Student: The target is the tail assembly chaperone from Leucobacter: MTETTRTKSAKKPADHKPANTATVKVKYAGAEFEVPVGAASSARLLRLLEKNAIAAAIERLIGDDGYDRLLDAIEDGFGTDDMEKVAEFLGKALEAAGAKN

The starting nanobody, numbered sequentially along its chain, is: QVQLVESGGGLVQAGGSLRLSCAASGYTDKLFQMGWYRQAPGKERELVAGIIWASDATYYADSVKGRFTISRDNAKNTVYLQMNSLKPEDTAVYYCAASLYDSGGSQYWGQGTQVTVSS

Predicted structure:
């Protein structure tokens, strides 16, 4: 099985994908994810965080396929897809994407 | 069952600074994030800044980036908002909010603290 990620914009239908700008890599639970630079300033992302819509926020950052990979990685590494681990990833992704003021 | 108590609001001249505090108490075992929101008269409430409790990652609205800083006390469930270079458009009631990742993603709000920026 190829481990090459096809994270470029051509991987899946472009219904609400992030901007085609630079990304930053985030490692978590033995896997690697690409997060758009400046994502922490996205009005749509901030609205999701305001609503405490954690899953939707992550899907906006790394896509549906990326979210599935995240859950699989968490289960493989920790034995369960605990929401605490998901929240930790979200924090790391925001930090890596330049969430600082 | 989370109570939030804000403090630190007041009147300040444009260009000045204020520091808001929010202490969370009660059942905080599943605290996911805390944040600051604001609502000016006749406007919708908007996010100002937030912090992810597990990681200390922060996020900001564009309108306050570079001027406001959210932080937390490591030993307490307390967040702060340092507001610098204040502008009249920052005038609003500022609300603290806390979200949990327990059985419903419960969200709690404080009663608000007034910030007024004038000449």
């Amino acid at each position: 099985m190829t481990e090459t990620t096809r994270t470029k914009s051509a991987k899946k239908p472009a219904d609400h994908k992030p901007a085609n700008t630079a990304t930053v890599k985030v490692k978590y639970a033995g896997a690697e994810f690409e997060v758009p630079v400046g994502a922490a300033s996205s009005a749509r992302l901030l609205r999701l965080l305001e609503k405490n819509a954690i899953a939707a926020a992550i899907e906006r950052l790394i896509g549906d396929d990326g979210y599935d990979r995240l859950l699989d990685a968490i289960e493989d590494g920790f034995g369960t897809d605990d929401m605490e681990k998901v929240a930790e990833f979200l924090g790391k992704a925001l930090e890596a994407a330049g969430a600082k003021n | 069952q989370v109570q939030l108590v804000e403090s630190g609001g007041g009147l300040v001249q444009a260009g000045g600074s204020l520091r808001l505090s929010c202490a969370a108490s009660g059942y905080t075992d599943k605290l996911f994030q805390m944040g600051w929101y604001r609502q000016a008269p006749g406007k919708e409430r908007e996010l100002v800044a937030g912090i992810i409790w597990a990681s200390d990652a922060t996020y900001y609205a564009d309108s306050v980036k570079g001027r406001f800083t959210i932080s937390r006390d490591n030993a307490k469930n307390t967040v702060y908002l340092q507001m610098n270079s204040l502008k009249p458009e920052d005038t609003a009631v500022y609300y603290c909010a806390a979200s949990l990742y327990d059985s419903g993603g419960s969200q709690y709000w404080g009663q608000g603290t007034q910030v007024t920026v004038s000449s």

Tutor: Every structure and every change in binding here is a computer prediction rather than a measurement.

Student: The first design gives the nanobody p.Thr28Ile and p.Leu100Tyr. Thr28 in CDR1 has no stable target contact, while the backbone of Leu100 in CDR3 hydrogen-bonds to target Asn52. True or false: this pair would cost some binding.

Tutor: False; predicted binding improves, and this becomes the template, the best design so far, on which further mutations are made. Neither new residue holds a contact, though binder Ala54 now meets target Glu88. The contacts don't reveal which mutation helps.

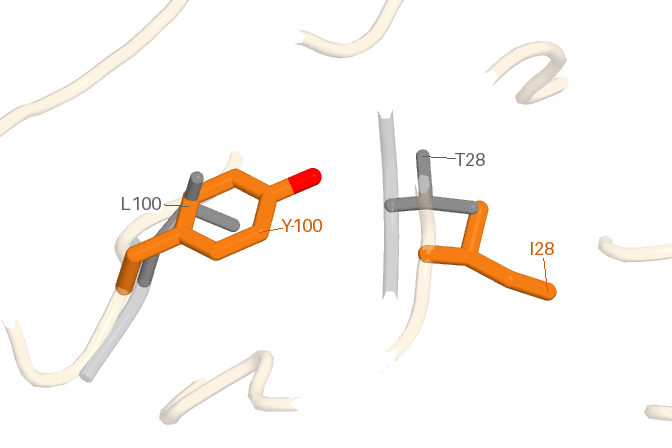
The sites of p.Thr28Ile and p.Leu100Tyr, with old side chains gray and new ones orange; target residues, blue elsewhere, are too distant to appear. Each close-up shows one of several predicted models, with close polar atoms joined by dashes; only those that persist from model to model count as bonds in the text.

Student: Next come p.Lys30Arg, p.Ala54Asp and p.Tyr59Phe. Lys30 in CDR1 has no lasting contact. In CDR2, Ala54 rests on target Ala87 and Glu88, and Tyr59 on target Leu46 and Leu49. Are these expected to increase affinity?

Tutor: No; a large decrease is expected, with no reliable placement on the target. Aspartate beside target Glu88 could be repelled, but any of the three might be responsible.

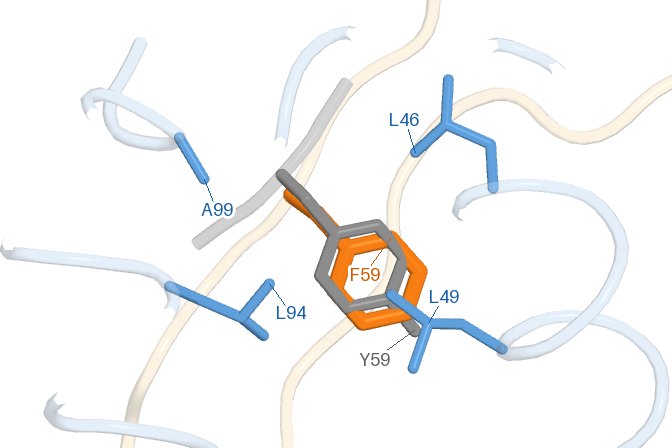
Mutation p.Tyr59Phe with target Leu46, Leu49, Leu94 and Ala99.

Student: Gln33 in CDR1 hydrogen-bonds to the backbone of target Leu49. Will the target be bound less tightly after p.Gln33Met?

Tutor: Yes, less tightly, by prediction. Methionine lies against target Leu49 but cannot donate that hydrogen bond, and binder Phe32 loses touch with target Asn52. New contacts from binder Leu47 and Gln107 apparently don't compensate, so this spot seems to need a polar partner.

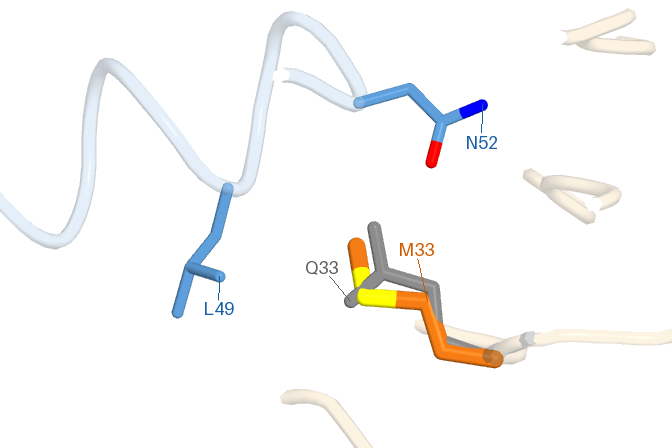
Mutation p.Gln33Met with target Leu49 and Asn52.

Student: Gln107 in CDR3 only grazes target Glu50. True or false: p.Gln107Leu would cost the nanobody some binding.

Tutor: True, binding is predicted to drop. Leucine also just grazes target Glu50, so it may give up a polar group without earning any packing in return.

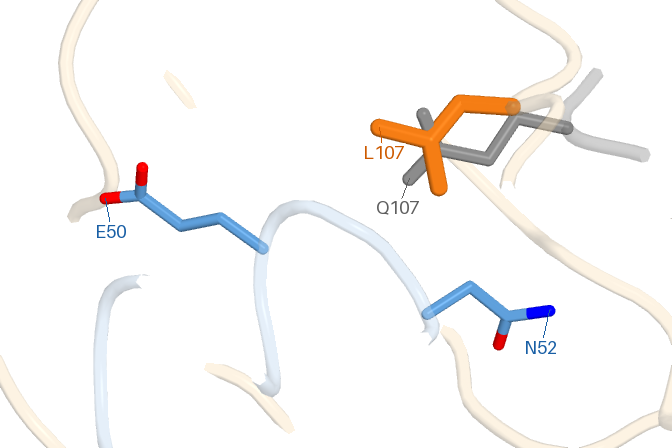
Mutation p.Gln107Leu with target Glu50 and Asn52.

Student: Now p.Lys30Arg joins p.Ala54Ser and p.Tyr59Ser, again changing the residues that rest on target Ala87, Glu88, Leu46 and Leu49. Is affinity expected to rise?

Tutor: No; a steep fall is expected, and no dependable binding arrangement emerges. Serine is probably too small to cover the target leucines as tyrosine does, although that mutation isn't tested alone.

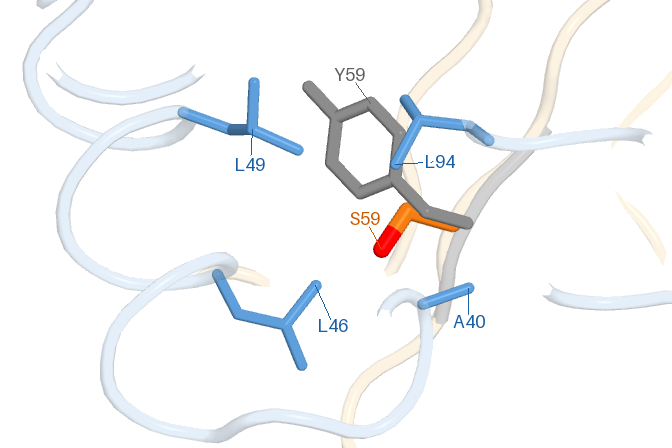
Mutation p.Tyr59Ser, laid onto the template's pose, with target Ala40, Leu46, Leu49 and Leu94.

Student: Ala57 in CDR2 sits against target Gly91 and Glu95. Will the target be held less tightly after p.Ala57Gly?

Tutor: No, more tightly in the prediction, making this the template. Glycine only brushes those two residues, so the contacts don't explain the gain. Its extra backbone freedom might help the loop settle.

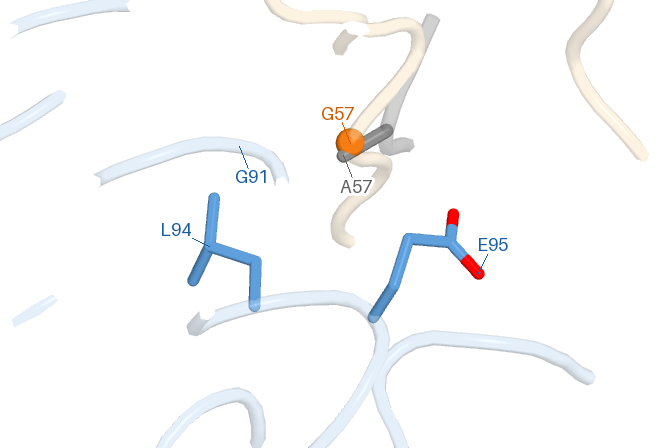
Mutation p.Ala57Gly with target Gly91, Leu94 and Glu95.

Student: Binder Gln107 still scarcely reaches target Glu50. True or false: p.Gln107Phe would sacrifice some binding.

Tutor: False; it gains predicted binding and is kept in the template. Phenylalanine packs against target Glu50 and Asn52. Since leucine fares poorly here, greasiness alone seems insufficient; the broad, flat ring probably reaches a surface that leucine misses.

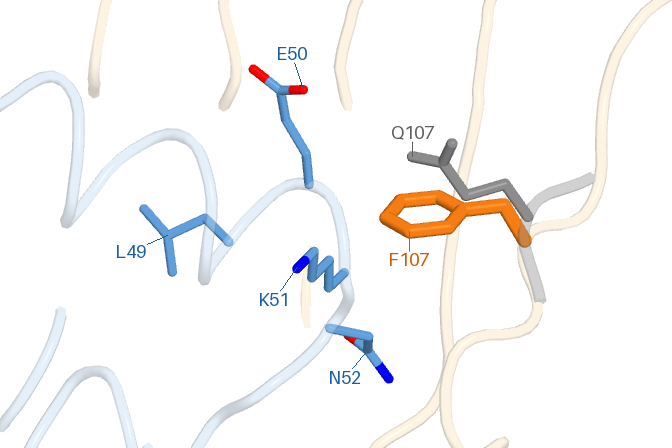
Mutation p.Gln107Phe with target Leu49, Glu50, Lys51 and Asn52.

Student: Consider p.Gly57Ala, p.Tyr100Leu and p.Gly104Ala. In this template, Gly57 skims target Gly91, and the CDR3 backbone hydrogen-bonds to target Asn52 at both Tyr100 and Gly104. Is this set expected to increase affinity?

Tutor: No; a decrease is expected. Binder Ala57 meets target Leu94 and Glu95, and Leu100 keeps its backbone bond, but Ala104 loses its own. CDR2 also gains hydrogen bonds while giving up packing on target Ala87 and Glu88. Those losses may matter, though the blame can't be divided among the mutations.

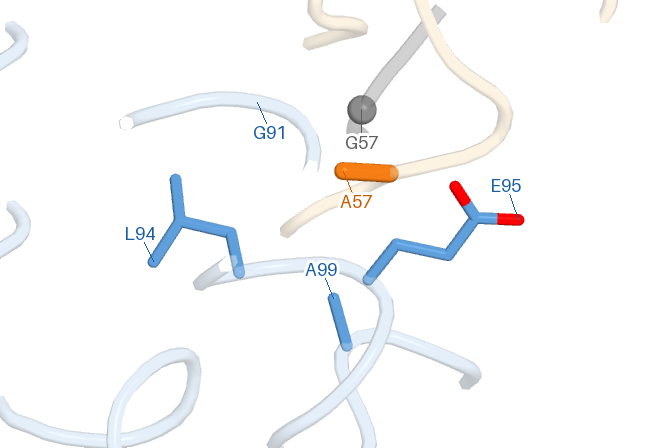
Mutation p.Gly57Ala with target Gly91, Leu94, Glu95 and Ala99.

Student: Within CDR2, take p.Ala54Ser, p.Gly57Ala and p.Thr58Val. Ala54 lies on target Ala87 and Glu88, while Gly57 and Thr58 lightly touch target Gly91 and Leu94, respectively. Will binding be less tight?

Tutor: No, it is modelled as tighter, and all three enter the template. Binder Val58 forms a backbone-to-backbone hydrogen bond with target Ala99 and leans on target Lys100. Binder Ala57 packs against target Leu94 and Glu95. This grip on the helix end and following loop plausibly outweighs Ser54's fainter contact and the approach of binder Asp56 to the similarly charged target Glu95. No single mutation can take the credit.

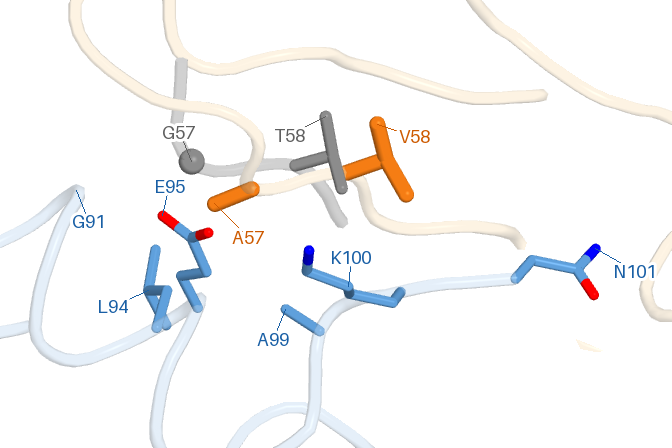
Mutations p.Thr58Val and p.Gly57Ala with target Leu94, Glu95, Ala99 and Lys100.

Student: Binder Gly104 bonds to target Asn52 through its backbone. True or false: p.Gly104Pro would cost some binding.

Tutor: False; predicted binding is about the same, and the template stays. Proline loses that bond, but the binder's backbone gains others, from Ser103 to target Asn52 and from Gly105 to target Lys51. The neighbors appear to compensate.

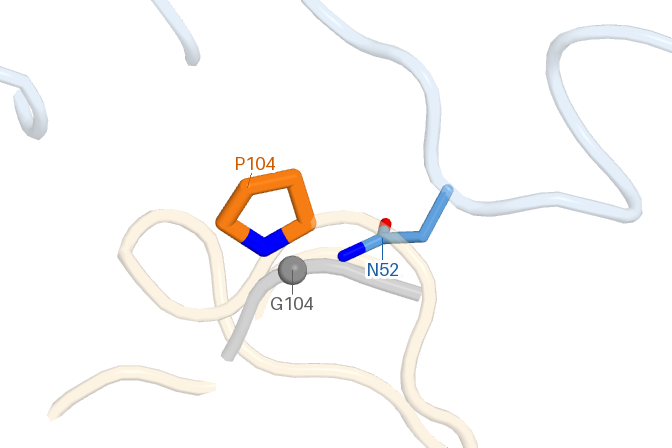
Mutation p.Gly104Pro with target Asn52.

Student: What of p.Asp29Ser, p.Gly104Ala and p.Ser106Met? Asp29 in CDR1 and Ser106 in CDR3 lack stable contacts, while Gly104 has its bond to target Asn52. Is higher affinity expected?

Tutor: No; essentially no change is expected, so the template stands. Binder Ser103 and Gly105 again supply backbone bonds, probably offsetting the one lost. Met106 just brushes target Asn52, and Ser29 finds no steady partner.

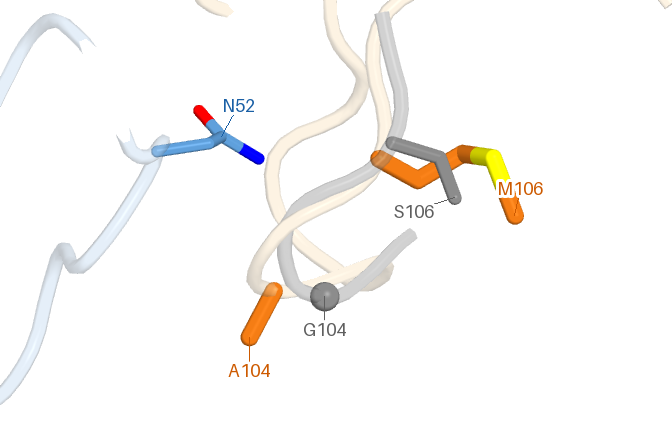
Mutations p.Gly104Ala and p.Ser106Met with target Asn52.

Student: Leu31 in CDR1 has no persistent contact with the target. Will the target be bound less tightly after p.Leu31Ile?

Tutor: Yes, far less tightly in the prediction, which finds no trustworthy pose. Direct contacts can't account for that. Isoleucine branches nearer the backbone and might distort the loop carrying binder Phe32 and Gln33.

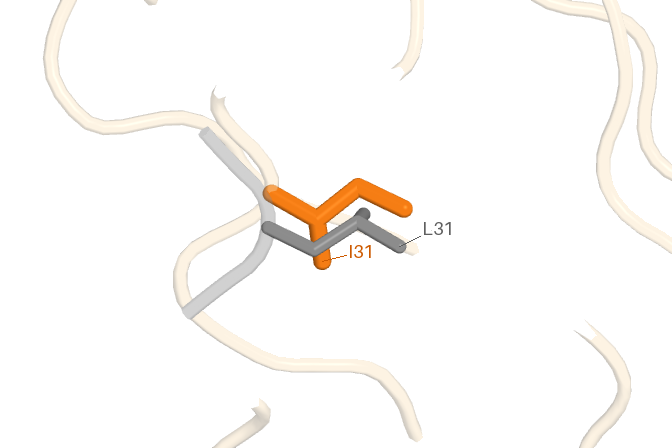
Mutation p.Leu31Ile, with no target residue near enough to draw.

Student: Another design combines p.Ala57Asn, p.Tyr59Met and p.Tyr101Phe. Ala57 contacts target Leu94 and Glu95, Tyr59 covers target Leu46 and Leu49, and Tyr101 in CDR3 lies on target Met83, Glu84 and Ala87. True or false: binding would suffer.

Tutor: True, much of the predicted binding is lost, and the nanobody can't be placed with confidence. Three packing sites change together, so crowding by asparagine, the missing ring or the missing hydroxyl could each contribute.

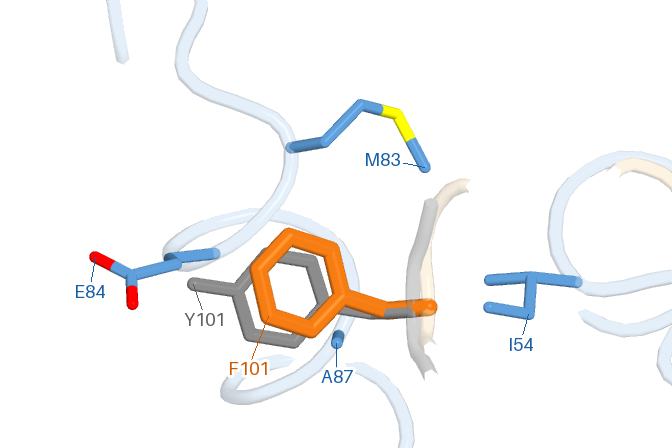
Mutation p.Tyr101Phe with target Ile54, Met83, Glu84 and Ala87.

Student: Binder Tyr100 hydrogen-bonds to target Asn52 through its backbone. Is p.Tyr100Thr expected to increase affinity?

Tutor: No; a large decrease is expected. Threonine keeps that bond, but the one from binder Gly104 to target Asn52 disappears. Unlike tyrosine or leucine, threonine branches right beside the backbone, which may reshape CDR3.

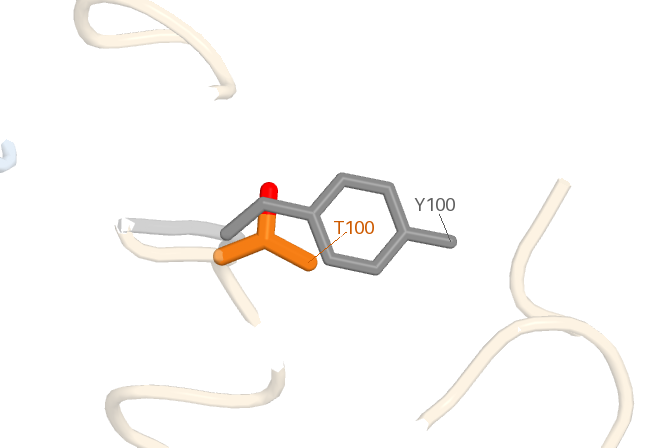
Mutation p.Tyr100Thr, with no target residue within drawing distance.

Student: Suppose p.Asp29Ser and p.Gly104Ala come as a pair. Of the old residues, only Gly104 holds the target, at its Asn52. Will binding be less tight?

Tutor: Yes, less tight as computed. The substitute bonds from binder Ser103 and Gly105 appear, but binder Ile52 loses its packing on target Gly91. The earlier design that also has p.Ser106Met holds level, suggesting that methionine offsets a cost of this pair.

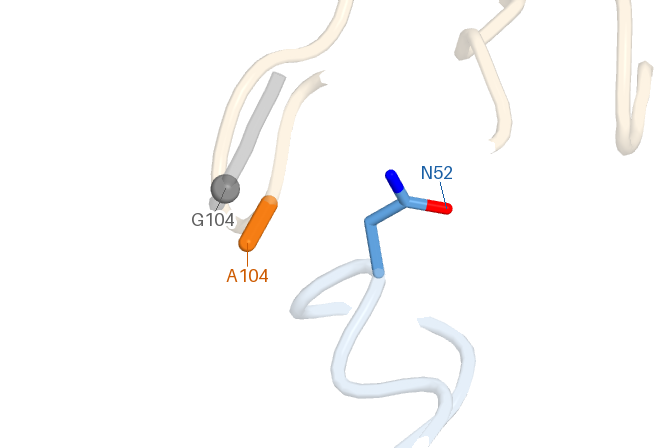
Mutation p.Gly104Ala with target Asn52.

Student: Now take p.Phe32Leu, p.Tyr100Gly and p.Tyr101Ser. Phe32 in CDR1 nestles against target Ile54, Ala87 and Leu90, Tyr100 bonds to target Asn52, and Tyr101 covers target Met83, Glu84 and Ala87. True or false: these would cost binding.

Tutor: True, the predicted loss is large, and the nanobody sits differently. Its Leu32 now meets target Ala40, Leu46 and Leu94, while its Gly100 and Ser101 make only glancing contacts around target Ala40. Removing three aromatic rings probably strips away the packing that sets the original orientation.

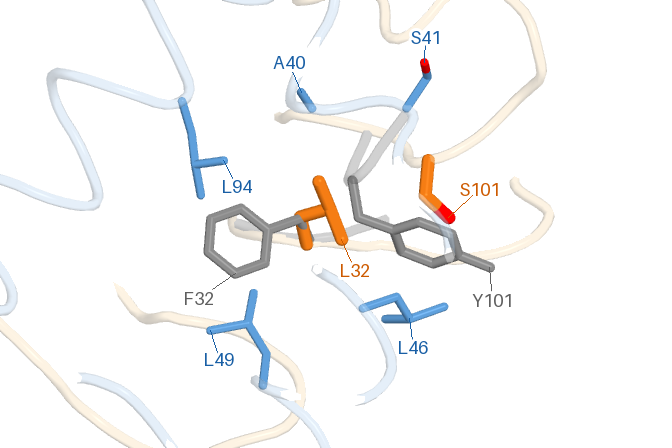
Mutations p.Phe32Leu and p.Tyr101Ser, with the template laid onto the variant's pose, beside target Ala40, Ser41, Leu46, Leu49 and Leu94.

Student: How about p.Phe32Ile, p.Ser54Asn and p.Gly104Asn? Phe32 occupies its patch around target Ile54, Ser54 skims target Ala87 and Glu88, and Gly104 bonds to target Asn52. Is an increase in affinity expected?

Tutor: No; a sharp decrease is expected. Binder Ile32 reaches only target Ile54, and neither new asparagine holds a contact. Binder Tyr100 loses its bond to target Asn52, and Tyr101 slips off target Ala87. Despite new hydrogen bonds elsewhere, the combination seems to loosen the center of the interface.

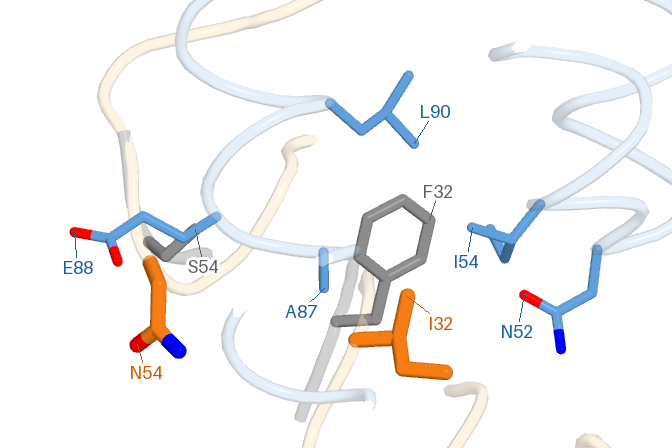
Mutations p.Phe32Ile and p.Ser54Asn with target Asn52, Ile54, Ala87, Glu88 and Leu90.

Student: Which design is best overall?

Tutor: It is the template carrying p.Thr28Ile, p.Ala54Ser, p.Thr58Val, p.Leu100Tyr and p.Gln107Phe, with position 57 back to alanine. Its interface is confidently modelled, and its predicted binding is far better than the starting nanobody's: QVQLVESGGGLVQAGGSLRLSCAASGYIDKLFQMGWYRQAPGKERELVAGIIWSSDAVYYADSVKGRFTISRDNAKNTVYLQMNSLKPEDTAVYYCAASYYDSGGSFYWGQGTQVTVSS

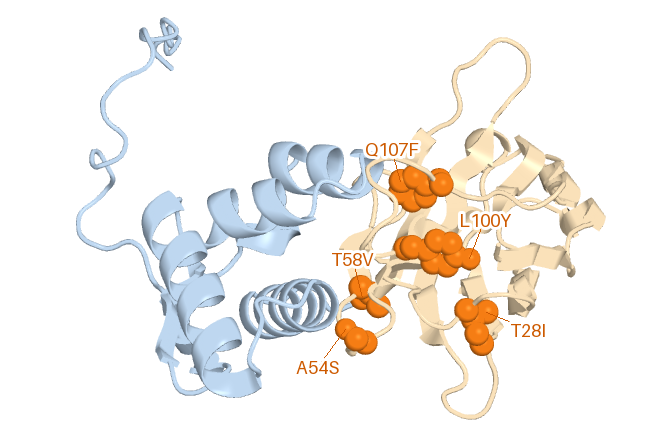
The whole final complex, with the target pale blue, the binder pale orange and side chains that differ from the start as orange spheres.

Student: What does this target want from a binder?

Tutor: The predictions favor aromatic rings against its helices: binder Phe32 on target Ile54, Ala87 and Leu90; Tyr59 on target Leu46 and Leu49; Tyr101 on target Met83, Glu84 and Ala87; and Phe107 across target Glu50, Lys51 and the loop residue Asn52. That asparagine is the polar hub, hydrogen-bonded by binder Gln33 and Ser99 and the backbones of Tyr100 and Gly104. In CDR2, they favor alanine or glycine at 57 and, as a set, Ser54, Ala57 and Val58, whose backbone pairs with target Ala99.

They disfavor methionine at binder position 33, leucine at 107, and branching next to the backbone at 31 or 100, where loop shape probably matters. Designs replacing binder Phe32, Tyr59 or Tyr101 all fare much worse, though always with other mutations present, so those rings are safest left in place.